# Antibody replacements against the TrfB domain

The target is a bacterial TrfB transcriptional repressor domain-containing protein: MTEKQFEALAKLIRLRGGVSQEAARLVLVEGRQQVEVAAVLNTTPQAVANVIRRCKTAIELAKTVSDEPDER

The starting antibody Fv: VH: QVQLQQSGPGLVKPSQTLSLTCGISGDSISRSIALWNWLRQSPSRGLEWLGRTYYLGSWLNDYAVSMKSRITINPDTSRNQFSLQLNSVTPEDTAVYYCARVMADTGTGAPVGLGVWGRGTLVTVSS VL: QSVLTQPPSASGTPGQRVTISCSGSSSDDDDGNVNWYQQVPGKPPKLLIYYNNQRPSGVSDRFSGSKSGTSASLAISGLQSEDEADYYCEAIEARRRVLVFGGGTKLTVL

The two are predicted to dock like this:
Amino acid sequence: MTEKQFEALAKLIRLRGGVSQEAARLVLVEGRQQVEVAAVLNTTPQAVANVIRRCKTAIELAKTVSDEPDER
Amino acid sequence: QVQLQQSGPGLVKPSQTLSLTCGISGDSISRSIALWNWLRQSPSRGLEWLGRTYYLGSWLNDYAVSMKSRITINPDTSRNQFSLQLNSVTPEDTAVYYCARVMADTGTGAPVGLGVWGRGTLVTVSS
Amino acid sequence: QSVLTQPPSASGTPGQRVTISCSGSSSDDDDGNVNWYQQVPGKPPKLLIYYNNQRPSGVSDRFSGSKSGTSASLAISGLQSEDEADYYCEAIEARRRVLVFGGGTKLTVL
Repeated sequence: MTEKQFEALAKLIRLRGGVSQEAARLVLVEGRQQVEVAAVLNTTPQAVANVIRRCKTAIELAKTVSDEPDER
Repeated sequence: QVQLQQSGPGLVKPSQTLSLTCGISGDSISRSIALWNWLRQSPSRGLEWLGRTYYLGSWLNDYAVSMKSRITINPDTSRNQFSLQLNSVTPEDTAVYYCARVMADTGTGAPVGLGVWGRGTLVTVSS
Repeated sequence: QSVLTQPPSASGTPGQRVTISCSGSSSDDDDGNVNWYQQVPGKPPKLLIYYNNQRPSGVSDRFSGSKSGTSASLAISGLQSEDEADYYCEAIEARRRVLVFGGGTKLTVL
């Protein structure tokens, strides 16, 4: 995804900045591996996996909201 | 088991380049997720992290913001060592310089804090 | 640039419990991990605590760490004369991927 898309996603799910937001950006925007991101940010692979799961879930839900027909 | 041996001159003249080398025994510099660091310490500024190099499919560097314009850290895989070059030094760069490697967490194997350190090299910048 | 603030000194008597604080300058970094180092004069720093509260092999269980928000604390129980040293906290500034050290705390054992 692009930097602009990621910034919108981070606002949508209220990433506070810091390690979680940068970890998600490195994985989703720069395409880095989660284990490597955990190492460079001094955090656990599980913490990185958790924030990525939050991001992917939000993307999936946003697609569902955008694709559903307008019902009266 | 992992040991770091530092070498380089202890005296450097102002405006010149400070160059130090850290040799590695008991490990490979190209080991994935091993982070190879340079730091320094002086009475006036305490302990400062300067930068690191590491291999993640390619060689990458992170440098302290204050050092970015003057610092280079290079791996040398053939000699299993890594170097520090700091350009345009002033007396404020006088410090004990350390190389350091991250420690692996015993449970996960993930790199954590700086658990292996060289003995330090005092570098004096003076005319 | 992030700053980690430590008291410049701390003291205690043998057998006491002493704590050393480490405070971040930004609430945006409250999910980062803190490491602690001990430095005996004339020697390089030694990793004492990682991931806020984990001890490396060979570090006494008299040392413990904790973190709440942007504040971290190192505690030393059963204070001994050999604990007299400098103590540094360290955390990452995530946006720049740089390591930041606190200014250090000189612990005196009275």

Numbering is sequential along each chain. Binding effects and structures here are model predictions, and experiments might show otherwise.

The site centres on two stretches of helix and loop in the target, R16–L26 and R32–P45. The heavy chain covers target V35, E36, A39 and V40. The light chain reaches target G18–E22, where a helix begins, and L41–T44. Each mutant is made from, and compared with, the best design so far, called the template.

## Light-chain D31→S

Computed binding goes down with light-chain D31→S. In CDR-L1, the aspartate hydrogen-bonds to the backbone of target V19 and S20 and to the S20 side chain. Serine only grazes V19. Helix starts expose backbone NH groups, which probably favor a carboxylate.

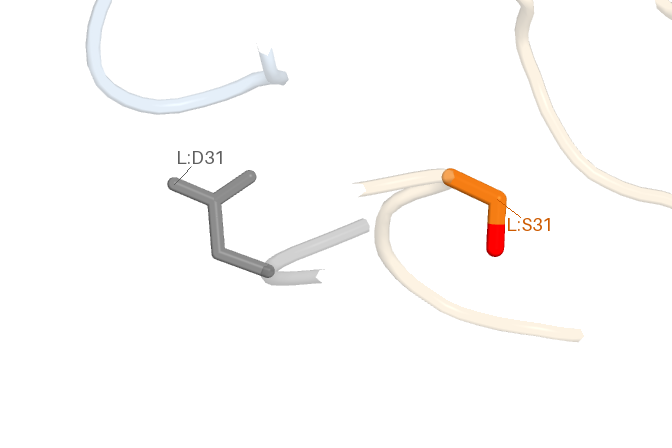
Light-chain D31→S, with the old side chain gray and the new orange; target residues, blue in other close-ups, are too distant to draw. Each close-up shows one of several predicted models, with close polar atoms joined by dashes; the text follows the consensus of the predictions, so the two can differ.

## Heavy-chain D105→P and P111→Y

Together, heavy-chain D105→P and P111→Y give a better predicted binder, which becomes the template. In CDR-H3, neither residue at 105 holds a target contact, and Y111 touches target A39 more lightly than proline does. Heavy-chain A110 now meets target P45, while light-chain Y51 leaves target N42. A changed loop shape may be responsible, but neither replacement can be credited alone.

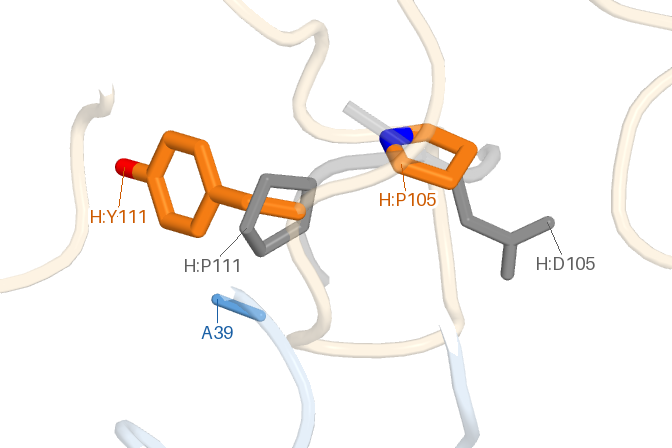
Heavy-chain P111→Y and D105→P, with target A39.

## Heavy-chain L60→E and light-chain D30→I

Pairing heavy-chain L60→E with light-chain D30→I is predicted to be harmful. The glutamate in CDR-H2 turns a faint contact with target R32 into a salt bridge, while the isoleucine in CDR-L1 gives up one with target R16. The lost bridge may matter more than the new one.

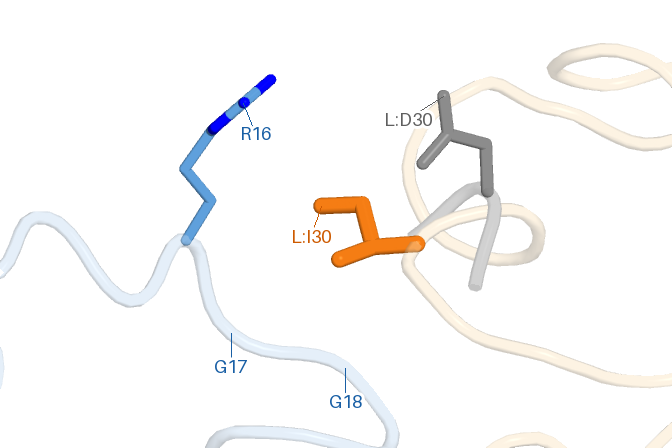
Light-chain D30→I, with target R16, G17 and G18.

## Heavy-chain I33→A and light-chain R97→Q

The mutant with heavy-chain I33→A and light-chain R97→Q is a poorer predicted binder. Alanine in CDR-H1 loses the packing against target V35 and just brushes A39. Glutamine in CDR-L3 escapes the like charges of target R25 and R32 and reaches L26, but trades a salt bridge with E22 for a hydrogen bond. Either loss could be responsible.

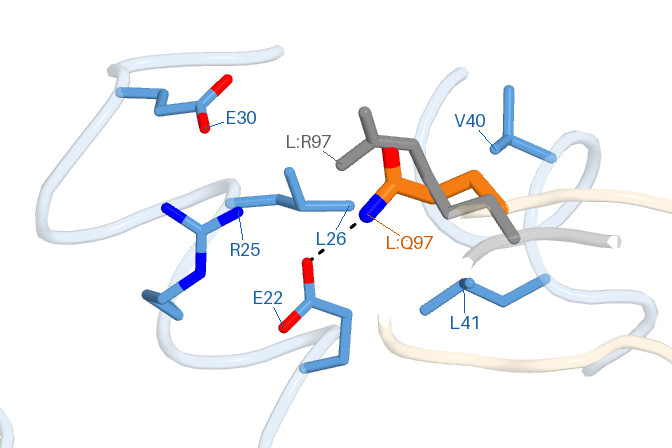
Light-chain R97→Q, with target E22, R25, L26 and V40.

## Heavy-chain A110→T and light-chain I92→F

Heavy-chain A110→T with light-chain I92→F lowers computed binding. Threonine loses target P45. Phenylalanine in CDR-L3 keeps target L41 and adds N42, but other light-chain contacts disappear: D31 with the target S20 backbone, A94 with target G18, and R97 with target V40. The ring may displace its neighbors.

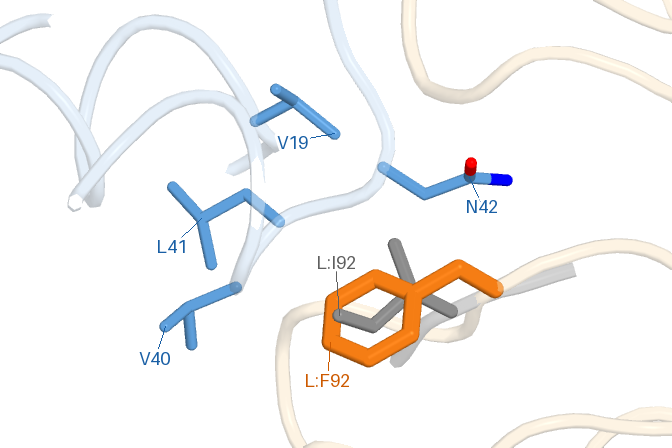
Light-chain I92→F, with target V19, V40, L41 and N42.

## Heavy-chain L60→M and light-chain D31→S

Combining heavy-chain L60→M and light-chain D31→S is predicted to be damaging. Methionine lies more fully against target R32 than leucine does, but serine again forfeits the hydrogen bonds to target V19 and S20. Its result alone makes serine the likely cause.

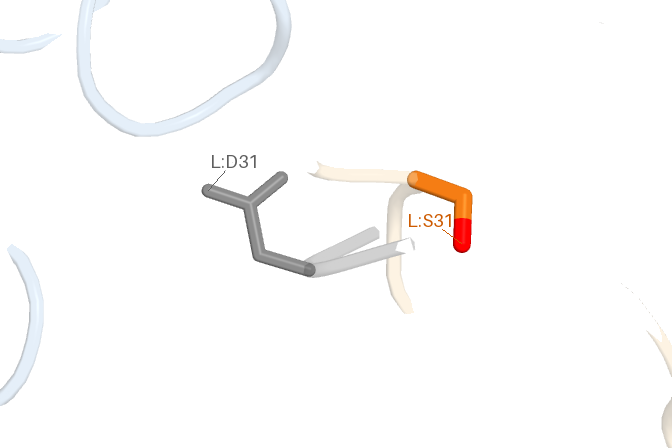
Light-chain D31→S, with no target residue near enough to draw.

## Heavy-chain R31→K and A104→F

Computed binding falls with heavy-chain R31→K and A104→F. Position 31, in CDR-H1, has no lasting target contact either way. Phenylalanine gives CDR-H3 new packing against target E36 and A39, while heavy-chain A110 loses target P45. Accommodating the ring may disturb the loop.

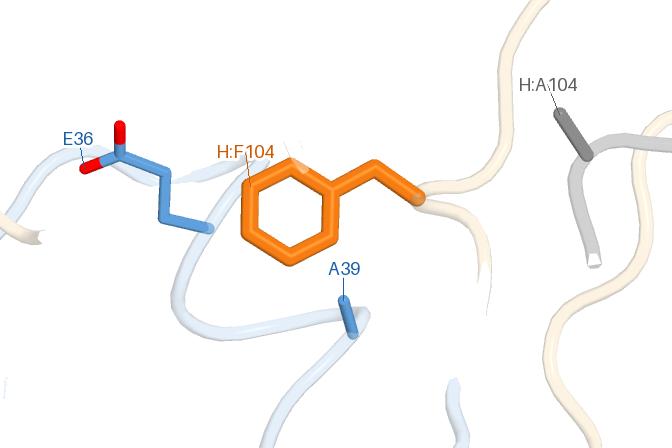
Heavy-chain A104→F, with target E36 and A39.

## Heavy-chain G107→D

Heavy-chain G107→D is predicted to be harmless, with no clear gain, so the template stays. Neither residue at this CDR-H3 position engages the target steadily, though light-chain Y51 regains target N42.

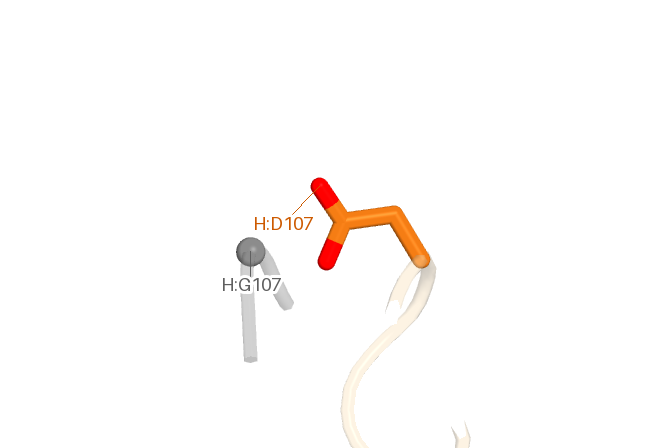
Heavy-chain G107→D, with no target residue within drawing range.

## Light-chain G32→A and R95→Y

Light-chain G32→A and R95→Y leave computed binding about level and are not kept. Before and after, position 32 in CDR-L1 only skims target V19, as position 95 in CDR-L3 does target E22. Heavy-chain A110 loses target P45 without evident cost.

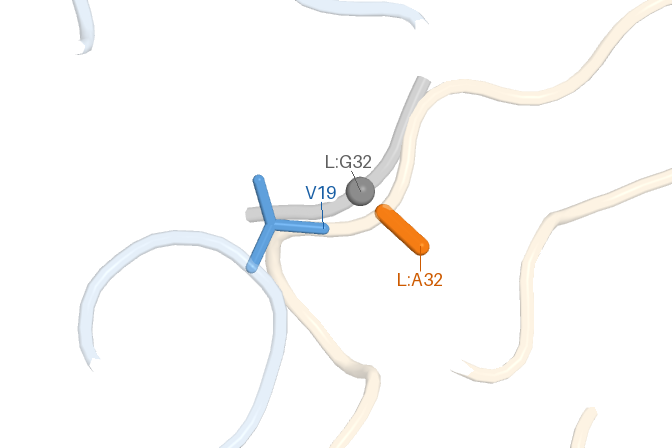
Light-chain G32→A, with target V19.

## Heavy-chain L60→I and light-chain R97→D

Heavy-chain L60→I with light-chain R97→D makes a far poorer predicted binder. The mutant cannot be placed reliably on the target, so its contacts are unknown. In the template, the leucine grazes target R32, while the arginine forms a salt bridge with target E22 and rests against V40. Aspartate would plausibly repel E22.

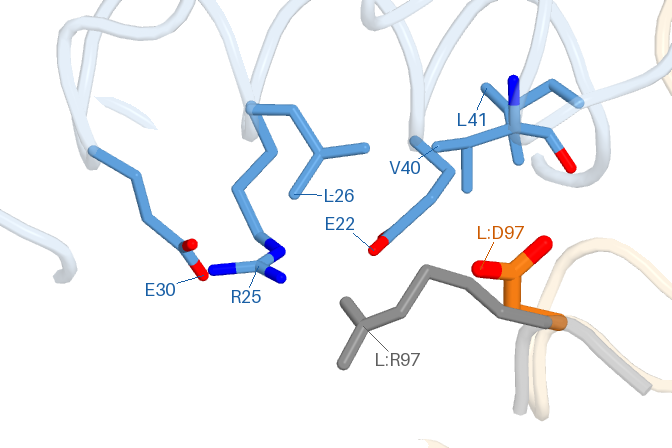
Light-chain R97→D laid onto the template's pose, with target E22, R25, L26 and V40.

## Heavy-chain R31→A and light-chain G32→A

Computed binding goes up with heavy-chain R31→A and light-chain G32→A, and this mutant becomes the template. The heavy-chain position still lacks a steady contact, and the light-chain one still only brushes target V19. Light-chain Y51 gains target N42 as heavy-chain A110 loses target P45. These contacts do not explain the improvement.

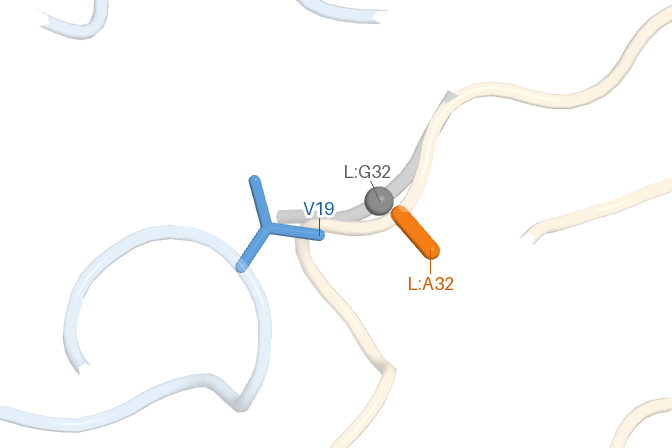
Light-chain G32→A beside target V19.

## Light-chain D31→G and R95→P

Light-chain D31→G plus R95→P is predicted to be harmful. Here the aspartate hydrogen-bonds to the target backbone from G18 to S20 and to the S20 side chain, whereas glycine makes only glancing contacts. Proline settles closer against target E22, and light-chain D30 picks up hydrogen bonds to the target V19 and S20 backbone, apparently without making up the loss.

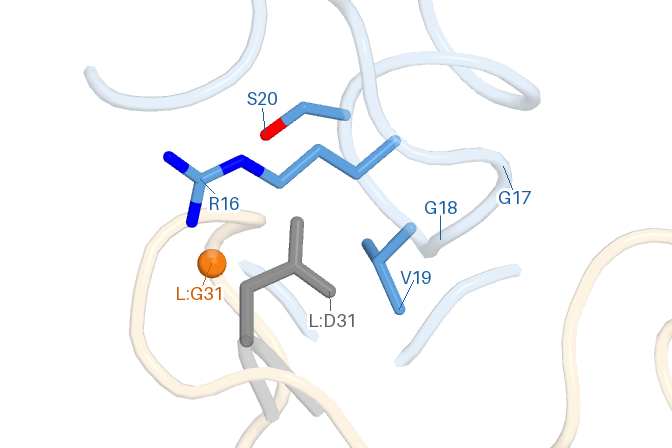
Light-chain D31→G, with target R16 through S20.

## Heavy-chain L56→Y

Heavy-chain L56→Y leaves computed binding much the same and is not carried forward. This CDR-H2 leucine touches target E36, and tyrosine adds Q33 and V35. Heavy-chain Y54 also gains a hydrogen bond to target E36. Possibly offsetting this, heavy-chain Y111 loses its contact with target A39, and light-chain R97 approaches the like charge of target R32.

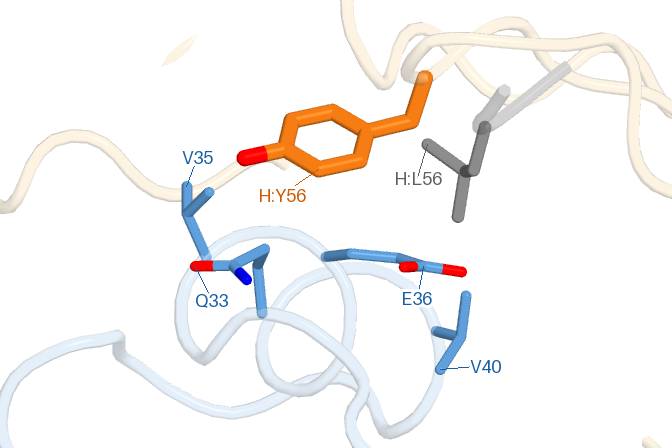
Heavy-chain L56→Y, with target Q33, V35, E36 and V40.

## Heavy-chain Y111→W

Heavy-chain Y111→W is predicted to be tolerated but no better, leaving the template unchanged. Tyrosine rests against target A39, which tryptophan scarcely reaches, suggesting that this contact contributes little.

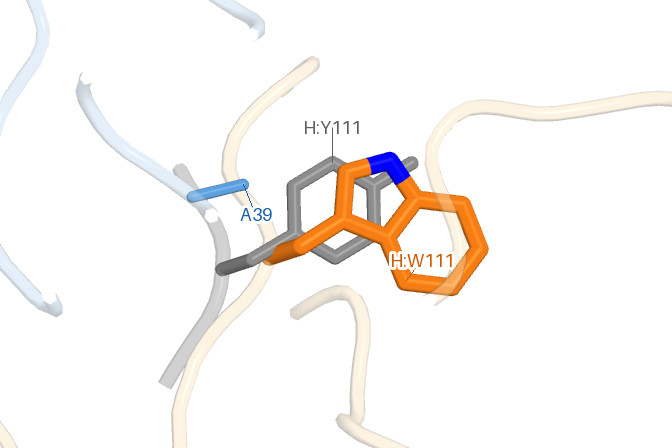
Heavy-chain Y111→W, with target A39.

## Heavy-chain L60→I

Computed binding holds steady with heavy-chain L60→I, which is not kept. Contact with target R32 loosens, while the backbone of heavy-chain L56 gains a hydrogen bond to it. This neutral result points to light-chain R97→D as the cause of the earlier large drop.

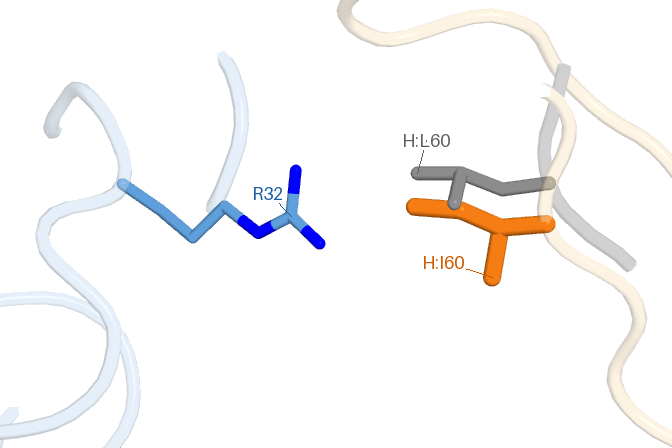
Heavy-chain L60→I, with target R32.

## Light-chain D31→L and Y51→T

Light-chain D31→L and Y51→T yield a poorer predicted binder. Leucine lies against target V19, S20 and A47 but cannot supply aspartate's hydrogen bonds. In CDR-L2, tyrosine covers target N42–T44 and hydrogen-bonds to the T43 backbone, whereas threonine merely grazes T44. Both losses may contribute, despite a new hydrogen bond from light-chain E90 to target N42.

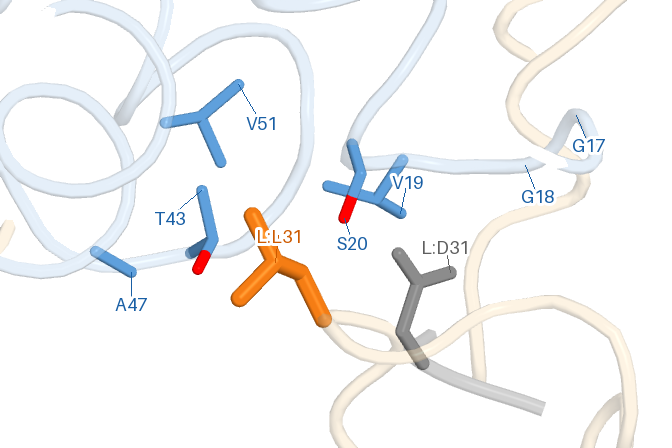
Light-chain D31→L, with target G17–S20, T43 and A47.

## Heavy-chain L56→W

Heavy-chain L56→W is predicted to be advantageous and enters the template. Where leucine meets only target E36, tryptophan also lies against R32, V37 and V40, and its backbone hydrogen-bonds to R32. Heavy-chain L35 gains target V40 as well. The broader nonpolar contact seems to outweigh the loss of the salt bridge between light-chain R97 and target E22.

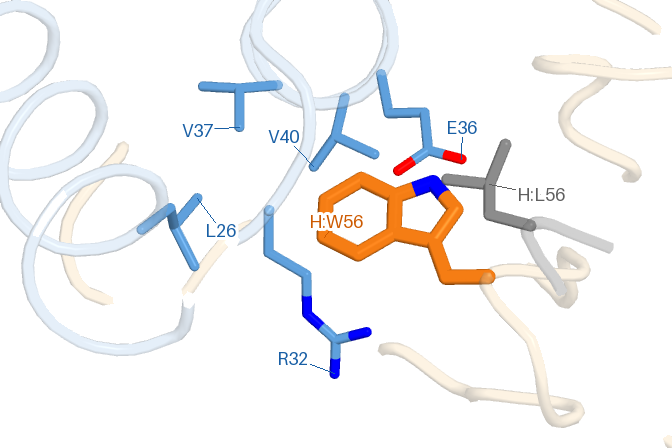
Heavy-chain L56→W, with target L26, R32, E36, V37 and V40.

## Heavy-chain G113→S

Heavy-chain G113→S is predicted to be neutral and is not adopted. Either residue at this CDR-H3 position only skims target N42. Heavy-chain W56 gains contact with target L26, without evident benefit.

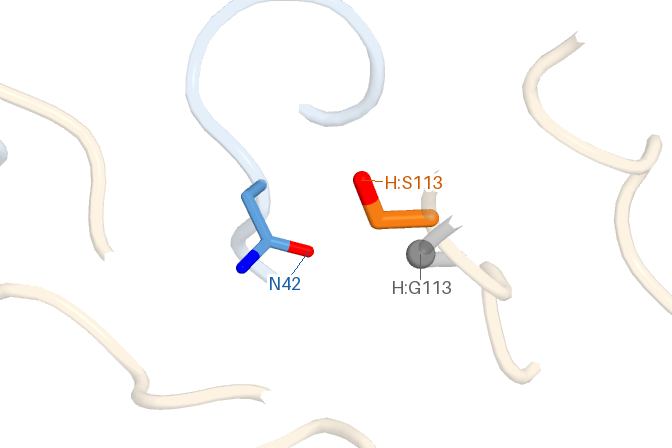
Heavy-chain G113→S, with target N42.

## The final design and what the target wants

The best design carries heavy-chain R31→A, L56→W, D105→P and P111→Y, with light-chain G32→A. It is a far better predicted binder than the start, with a confidently modelled interface.

Its sequence: VH: QVQLQQSGPGLVKPSQTLSLTCGISGDSISASIALWNWLRQSPSRGLEWLGRTYYWGSWLNDYAVSMKSRITINPDTSRNQFSLQLNSVTPEDTAVYYCARVMAPTGTGAYVGLGVWGRGTLVTVSS VL: QSVLTQPPSASGTPGQRVTISCSGSSSDDDDANVNWYQQVPGKPPKLLIYYNNQRPSGVSDRFSGSKSGTSASLAISGLQSEDEADYYCEAIEARRRVLVFGGGTKLTVL

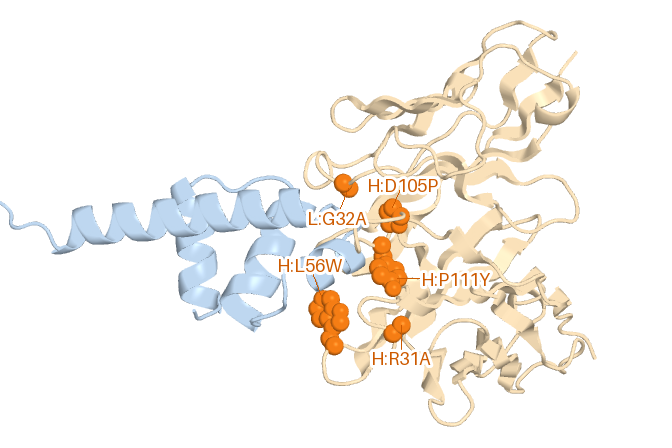
The final complex, with the target pale blue, the binder pale orange and the changed side chains as orange spheres.

The predictions most consistently favor aspartate at light-chain 31, accepting hydrogen bonds from the target helix start at G18–S20. They also favor keeping light-chain Y51 and I92 along target L41–T44, heavy-chain I33 on target V35, and an acidic light-chain D30 near target R16, although these are changed only in pairs. Light-chain N33 and N35 supply hydrogen bonds to target N42.

Over target E36–V40, the predictions favor broad nonpolar coverage. Heavy-chain L35, R52 and Y54 surround target V40, and tryptophan at heavy-chain 56 reaches target V37 and V40 where tyrosine does not. The other retained replacements help as pairs and make little direct contact.

The predictions argue against removing the light-chain D31 carboxylate or placing an acid at light-chain 97, near target E22. They also discourage adding bulk or a new salt bridge at the expense of established contacts.